Reshaping a minibinder against an Oceanobacillus acetyltransferase

The binder covers a largely helical surface of a GNAT family N-acetyltransferase from Oceanobacillus. Small and branched hydrophobic side chains fill the middle of this patch, with polar and charged residues around its rim. The binder is a 74-residue miniprotein with three helices. All structures and binding effects described here come from computation, and none has been measured.

Target sequence: MKVMPVKHATYEQLDDFLTRNDRIDKPLLFDKGFVVEIGGRIEASFILDELDSGGYWLKQLYITQSHAAKLPVLLETILQIARKQEAKIVYVHSHQPVVDILLESLDFQQEKNKQNIPEKSVTSGCWWSYHVS

Starting binder sequence: MSREELYKELRKLAKPFADYVRQLREFNGGFPEVSEEELIEWLEDAFLSMSEEEARLFIKVLKAFAKALEEEEQ

The predicted pose of the binder on its target:
């Protein structure tokens, strides 16, 4: 598993991935995104969107269905990348029970106080956080 | 725990793994149903690409998901 900024991937690698996954928001991915190479092919992507106070919002985390088993490992890798970028906290917003179970099992904490979330206009779903240090 | 023992543990979690994959699929709409053979191949291929530490992490997640499924059946 190799994680790299989108700008480090070849056009051919990106085209292959985006053609298979046409629901991905391309402008934000190209601006702040990362891609994940598994077995010589891009099979996952995510965005680390930096917030003003040393936090990050992990957005648009996607992994292909055939590699879903690697999602917990990918999440731990993302936290290490955030740590290297001197992040204090990583936020995730979730609309899916399967994602809530995943995040809880990886020791993310649910944010119950809406004053402590990175985007207060997002009122549905659940917010989760991980203190990186 | 040996690598063989880890694989045996993971194989016991094949049903939770199938539900995990299905739930991700349902969010994105009607994907084709994945055969049992394909799921076992995905599980085996994933295990072969994992370190011992990575495999333990995935097993932990599947056990958490299996527990949640059991509680819903009650």
């Amino acid at each position: 598993m190799k994680v790299m900024p989108v700008k480090h991937a070849t056009y051919e690698q990106l085209d292959d991935f985006l053609t298979r996954n046409d629901r991905i928001d391309k402008p934000l991915l190209f601006d702040k995104g990362f891609v994940v190479e598994i077995g010589g092919r891009i099979e996952a992507s995510f965005i680390l969107d930096e917030l003003d106070s040393g936090g990050y919002w992990l957005k648009q985390l996607y992994i292909t269905q055939s590699h879903a088993a690697k999602l917990p490992v990918l999440l731990e890798t993302i936290l290490q990348i955030a740590r290297k970028q001197e992040a204090k906290i990583v936020y995730v917003h979730s609309h899916q029970p399967v994602v809530d179970i995943l995040l809880e099992s990886l020791d993310f904490q649910q944010e119950k106080n809406k004053q402590n979330i990175p985007e207060k206009s997002v009122t549905s779903g659940c917010w989760w956080s991980y203190h990186v240090s | 725990m040996s690598r063989e023992e880890l694989y045996k543990e993971l194989r016991k979690l094949a049903k939770p793994f199938a539900d995990y994959v299905r739930q991700l699929r349902e969010f994105n709409g009607g994907f084709p149903e994945v055969s049992e053979e394909e799921l076992i191949e995905w599980l085996e291929d994933a295990f072969l690409s994992m370190s011992e530490e990575e495999a333990r992490l995935f097993i932990k997640v599947l056990k958490a998901f299996a527990k949640a499924l059991e509680e819903e059946e009650q």

At the start, the binder's first helix lays Phe17, Tyr20, Val21, Gln23 and Leu24 across the target's Gln65, Ala68, Ala69 and Val98. Its second helix sets Trp42 against the target's Gln65 and Ser66, and its third runs past the target's Pro72, Val73, Ile101, Leu102 and Leu106. Each trial makes one mutation in the binder and is compared with the best design so far.

The first trial is Phe27Met, in the first helix. Within the binder, this change increases predicted affinity for the target. Phe27 has no consistent partner, whereas methionine rests against the target's Gln96 and Val99, probably because a flexible chain can reach where a rigid ring cannot. The binder's Asn28 also meets the target's Tyr62, while its Phe31 and Pro32 engage the target's Gln65, Pro32 through a backbone hydrogen bond. Binder Phe58 loses touch with target Pro72. The mutation is carried forward.

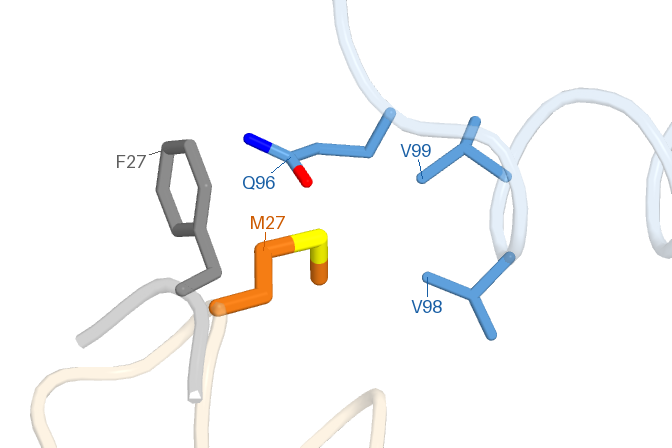
Phe27Met near the target's Gln96, Val98 and Val99, with the old side chain in gray, the new one in orange and target residues in blue. Here and below, any dashes link polar atoms that lie close in one sampled model; some don't hold up in repeat predictions, and the text doesn't count them.

Next comes Phe58Ile, in the third helix. This variant's engagement with the target likely intensifies. The phenylalanine touches the target's Ala69, while isoleucine leans on Val73 instead. The binder's Ala46 now reaches the target's Lys70, and its Met50 reaches both Lys70 and Val73, although Asn28 leaves the target's Tyr62. A smaller hydrophobic side chain may let these neighbors settle closer. Ile58 joins Met27 in the best design so far.

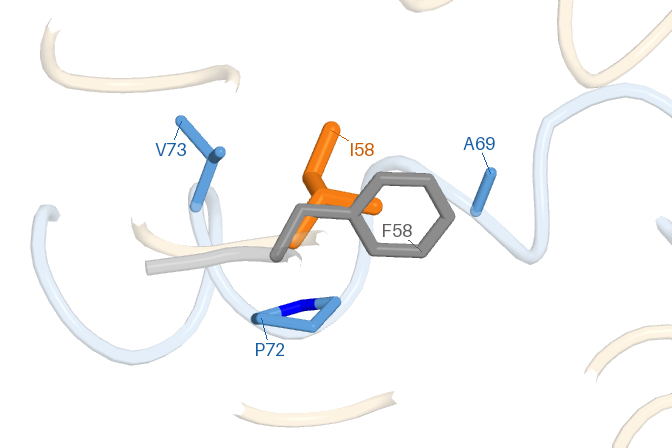
Phe58Ile beside the target's Ala69, Pro72 and Val73.

Ala46Asn changes the second helix. One would expect this variant, compared with the best design so far, to bind much more weakly. Ala46 sits against the target's Lys70, but with asparagine no reliable bound arrangement emerges. A larger, polar group may not fit this close approach, though there are no new contacts to confirm that. Alanine stays.

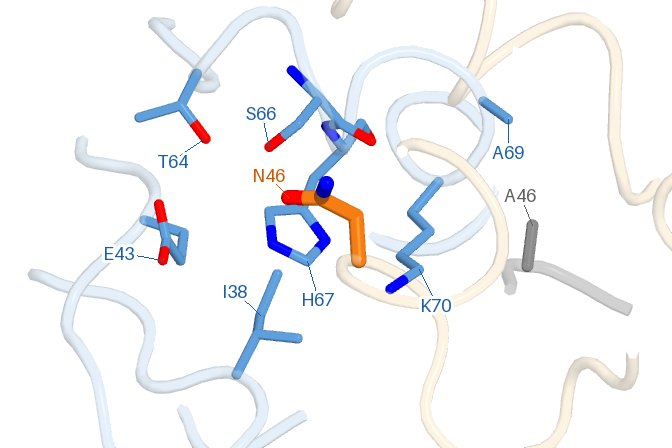
Ala46Asn overlaid on the earlier design's pose, near target residues including Ser66, His67, Ala69 and Lys70.

Gly29Ala, in the loop after the first helix, sharply decreases predicted affinity. Glycine only grazes the target's Arg23, and alanine forms a backbone hydrogen bond to it. However, binder Gln23 loses its hydrogen bond to the backbone of target Val98, and the binder's Val34 and Met50 part from the target's Gln65 and Lys70, respectively. Glycine permits backbone angles that alanine resists, so the loop may need it. The mutation is dropped.

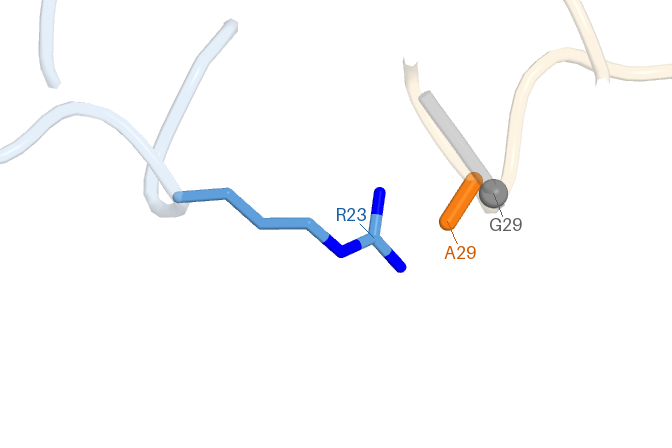
Gly29Ala next to the target's Arg23.

With Gln23Glu, in the first helix, engagement with the target likely fades. Both side chains touch the target's Val98, but only glutamine hydrogen-bonds to its backbone. An amide can donate a hydrogen bond and a charged carboxylate cannot, which plausibly explains the decline. Binder Phe65 also leaves target Leu102, amid other gains and losses. Glutamine is retained.

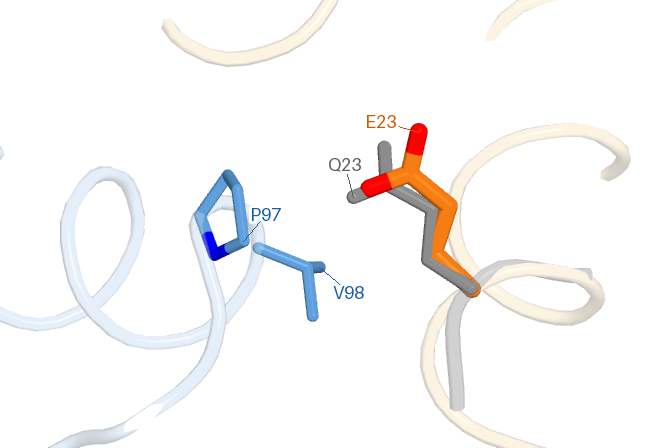
Gln23Glu with the target's Pro97 and Val98.

Asp45Gln, in the second helix, would be expected to bind far more weakly than the best design so far. Aspartate forms a salt bridge with the target's Lys70, while neutral glutamine finds no lasting partner. Binder Ser49 picks up a hydrogen bond to that lysine, but the bonds from binder Gln23 and Pro32 disappear. The charge pair may help hold the whole binder in register, and Asp45 remains.

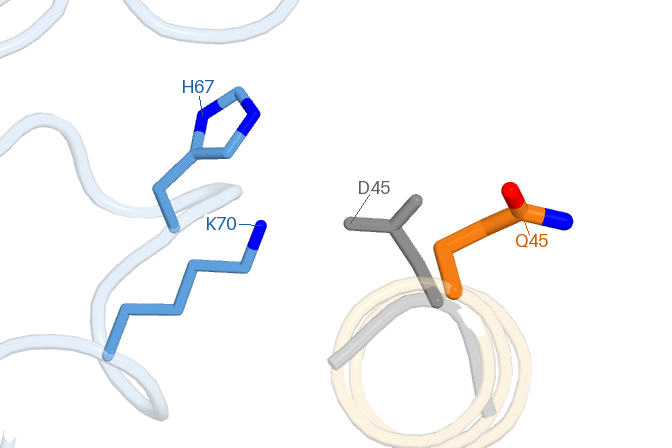
Asp45Gln near the target's His67 and Lys70.

In the third helix, Leu57Tyr greatly lowers modelled affinity. Leucine nestles among the target's Pro72, Val73, Glu76 and Leu106, whereas tyrosine keeps only Glu76. The long, flat ring seems unable to fit this mostly hydrophobic spot. The binder's Pro32 and Val34 also release the target's Gln65. Leucine is kept.

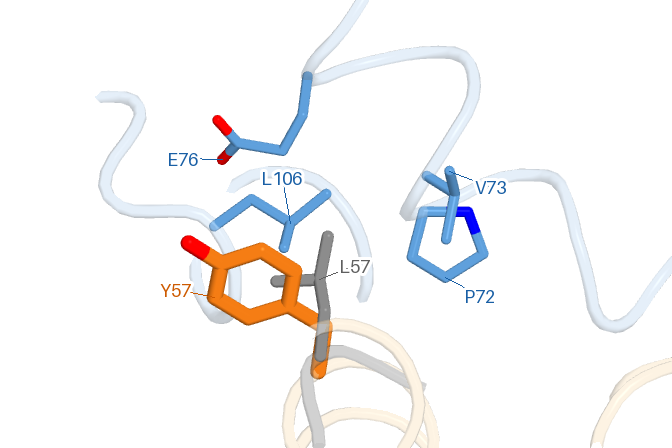
Leu57Tyr among the target's Pro72, Val73, Glu76 and Leu106.

Lys60Thr lies one turn further along that helix. This variant's engagement likely fades a great deal. Lysine hydrogen-bonds to the backbone of the target's Ser105 and forms a salt bridge with Asp107. The threonine variant yields no trustworthy model of the complex. Being short and uncharged, threonine presumably cannot replace either interaction, and it is set aside.

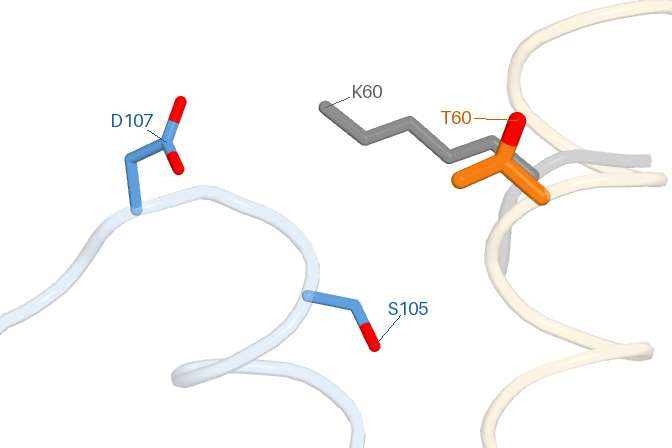
Lys60Thr with the target's Ser105 and Asp107.

Arg25Gln returns to the first helix. One would expect much weaker binding than from the best design so far. Arginine scarcely brushes the target's Gln65, while the new glutamine lies against it and forms a hydrogen bond. Yet the binder's Phe31, Pro32 and Val34 all lose their hold on that same residue. The new interaction appears to displace more valuable ones, so Arg25 stays.

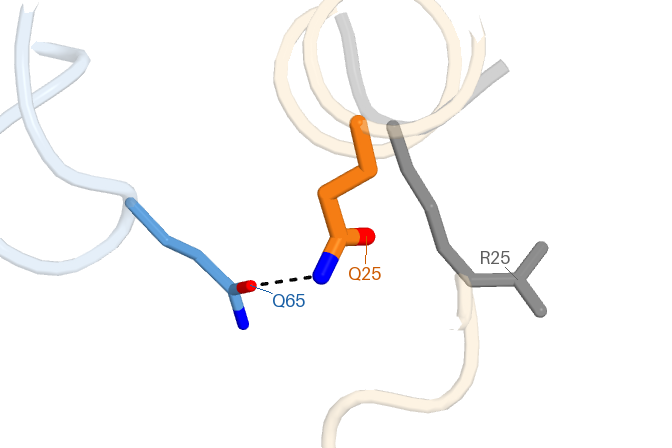
Arg25Gln beside the target's Gln65.

Phe17Ile, earlier in the same helix, strongly reduces predicted affinity. The phenylalanine ring covers the target's Ala69, and with isoleucine the binder cannot be placed with confidence. This position may depend on the ring's particular shape, which hydrophobicity alone does not supply. The mutation is not kept.

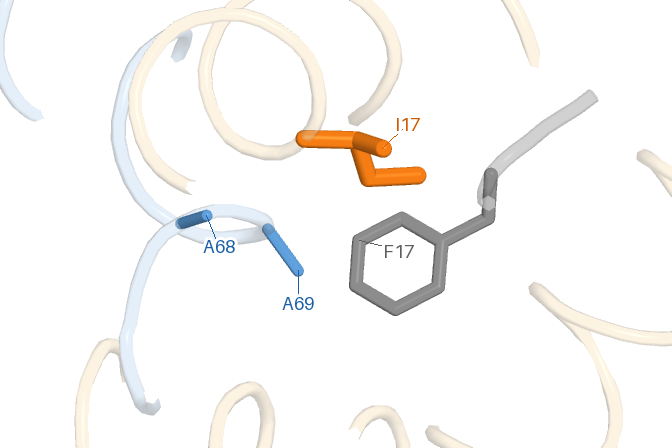
Phe17Ile overlaid on the earlier design's pose, near the target's Ala68 and Ala69.

With Pro32Gln, in the loop between the first two helices, engagement likely remains about steady. Both residues hydrogen-bond to the target's Gln65 through their own backbone, which may be why the side chain matters little. Binder Val34 loses its contact with that glutamine at no evident cost. With no clear gain, proline stays.

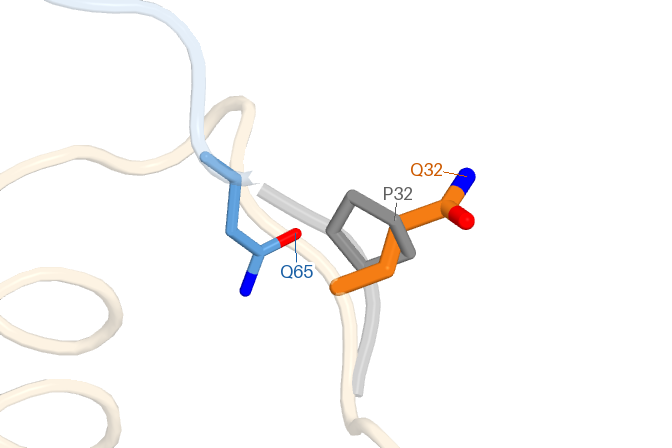
Pro32Gln next to the target's Gln65.

Tyr20Trp, in the first helix, is expected to bind far less tightly than the best design so far. Tyrosine touches the target's Ala68 and Val98 and hydrogen-bonds to the Ala68 backbone. Tryptophan keeps Val98 and reaches Leu71 and Leu102, but gives up that bond, and those from binder Gln23 and Pro32 go too. Extra hydrophobic contact apparently cannot repay these losses. Tyr20 is retained.

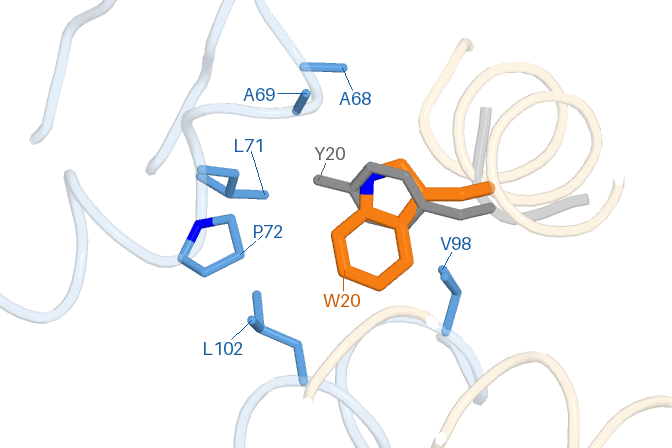
Tyr20Trp among the target's Ala68, Ala69, Leu71, Pro72, Val98 and Leu102.

Leu57Met, in the third helix, leaves predicted affinity essentially unaltered. Methionine touches the same target residues as leucine: Pro72, Val73, Glu76 and Leu106. The binder's Asn28 and Ile58 gain contacts while its Met50 loses some. Together with the tyrosine result, this suggests that the site accepts a medium-sized, nonaromatic hydrophobic side chain. The design keeps leucine.

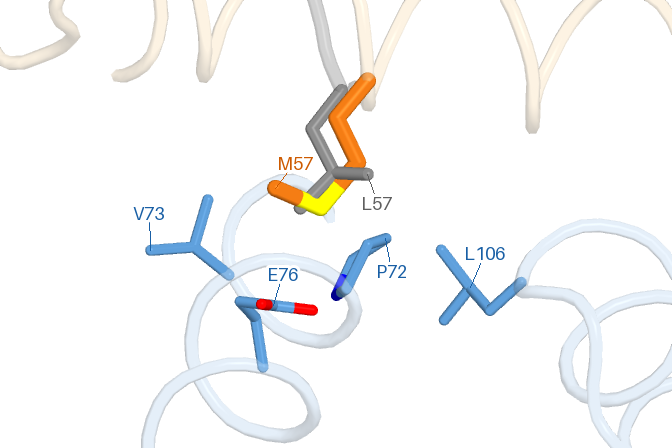
Leu57Met among the target's Pro72, Val73, Glu76 and Leu106.

Phe17Tyr adds a hydroxyl to a ring in the first helix. Engagement likely weakens greatly. Tyrosine still touches the target's Ala69, so the local contact does not explain the result. Elsewhere, the binder loses the Asp45 salt bridge and the Gln23 and Pro32 hydrogen bonds, despite gains at its Leu24 and Ser49. As isoleucine also fares poorly here, a close fit to phenylalanine seems necessary, and Phe17 stays.

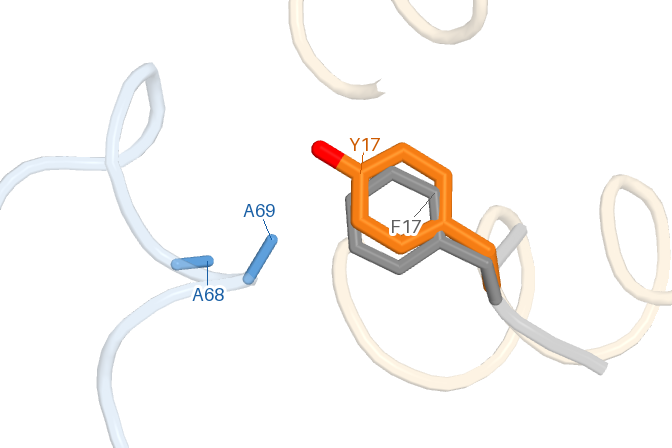
Phe17Tyr near the target's Ala68 and Ala69.

Phe31Tyr makes the same substitution in the loop after the first helix. One would expect this variant to bind about as tightly as the best design so far. Either ring lies against the target's Tyr62 and Gln65, and tyrosine adds a hydrogen bond to Tyr62. The binder's Asp45 salt bridge and Met50 contacts are lost, perhaps cancelling that gain. Phenylalanine remains.

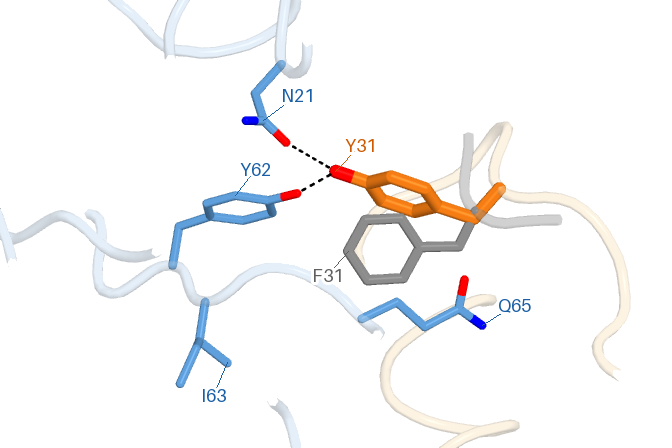
Phe31Tyr with the target's Asn21, Tyr62, Ile63 and Gln65.

Phe65Tyr, in the binder's third helix, markedly decreases predicted affinity. Phenylalanine sits against the target's Val98, Ile101 and Leu102, and tyrosine no longer reaches Leu102. The hydrogen bonds from binder Gln23 and Pro32 vanish as well. A hydroxyl is probably hard to accommodate in such hydrophobic surroundings, and the mutation is discarded.

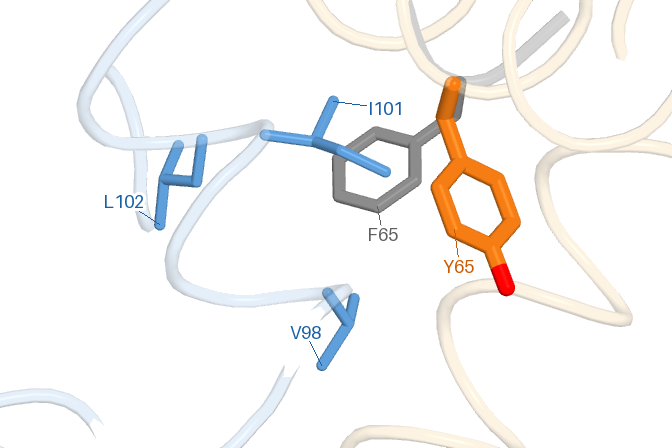
Phe65Tyr against the target's Val98, Ile101 and Leu102.

The best design overall carries Phe27Met and Phe58Ile. It is predicted to bind far better than the starting design, and its interface is modelled with confidence.

Final binder sequence: MSREELYKELRKLAKPFADYVRQLREMNGGFPEVSEEELIEWLEDAFLSMSEEEARLIIKVLKAFAKALEEEEQ

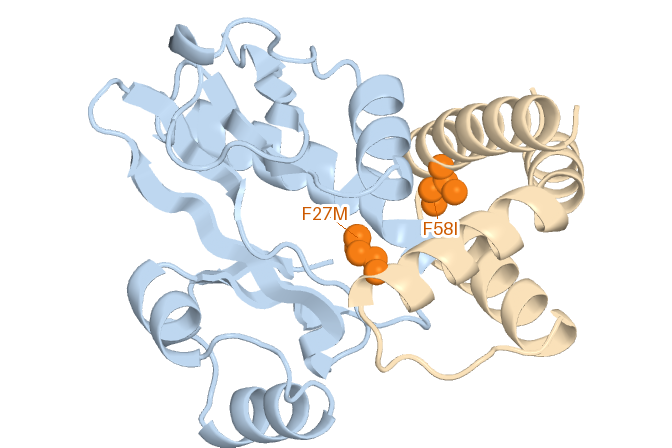
The whole final complex, with the target in pale blue, the binder in pale orange and the side chains that differ from the start as orange spheres.

Against this target, the predictions favor hydrophobic side chains closely matched to each site. On the binder, that means phenylalanine at 17 over the target's Ala69 and at 65 against its Val98, Ile101 and Leu102. It also means methionine at 27 by the target's Gln96 and Val99, isoleucine at 58 by its Val73, and leucine or methionine at 57 between its Pro72 and Leu106.

They also favor specific polar anchors. The binder's Tyr20 and Gln23 bond to the backbone of the target's Ala68 and Val98. Binder Asp45 pairs with target Lys70, and binder Lys60 with the target's Ser105 and Asp107. Binder positions 29 and 46 do better small, as glycine and alanine. The loop that holds the target's Gln65 allows some choice, with phenylalanine or tyrosine at binder position 31 and proline or glutamine at 32.

The predictions argue against tyrosine at binder positions 17, 57 and 65, isoleucine at 17, tryptophan at 20, glutamate at 23, and removing the charge at 45 or 60. They also warn against gaining one hydrogen bond at the expense of established contacts, as glutamine at 25 and alanine at 29 do.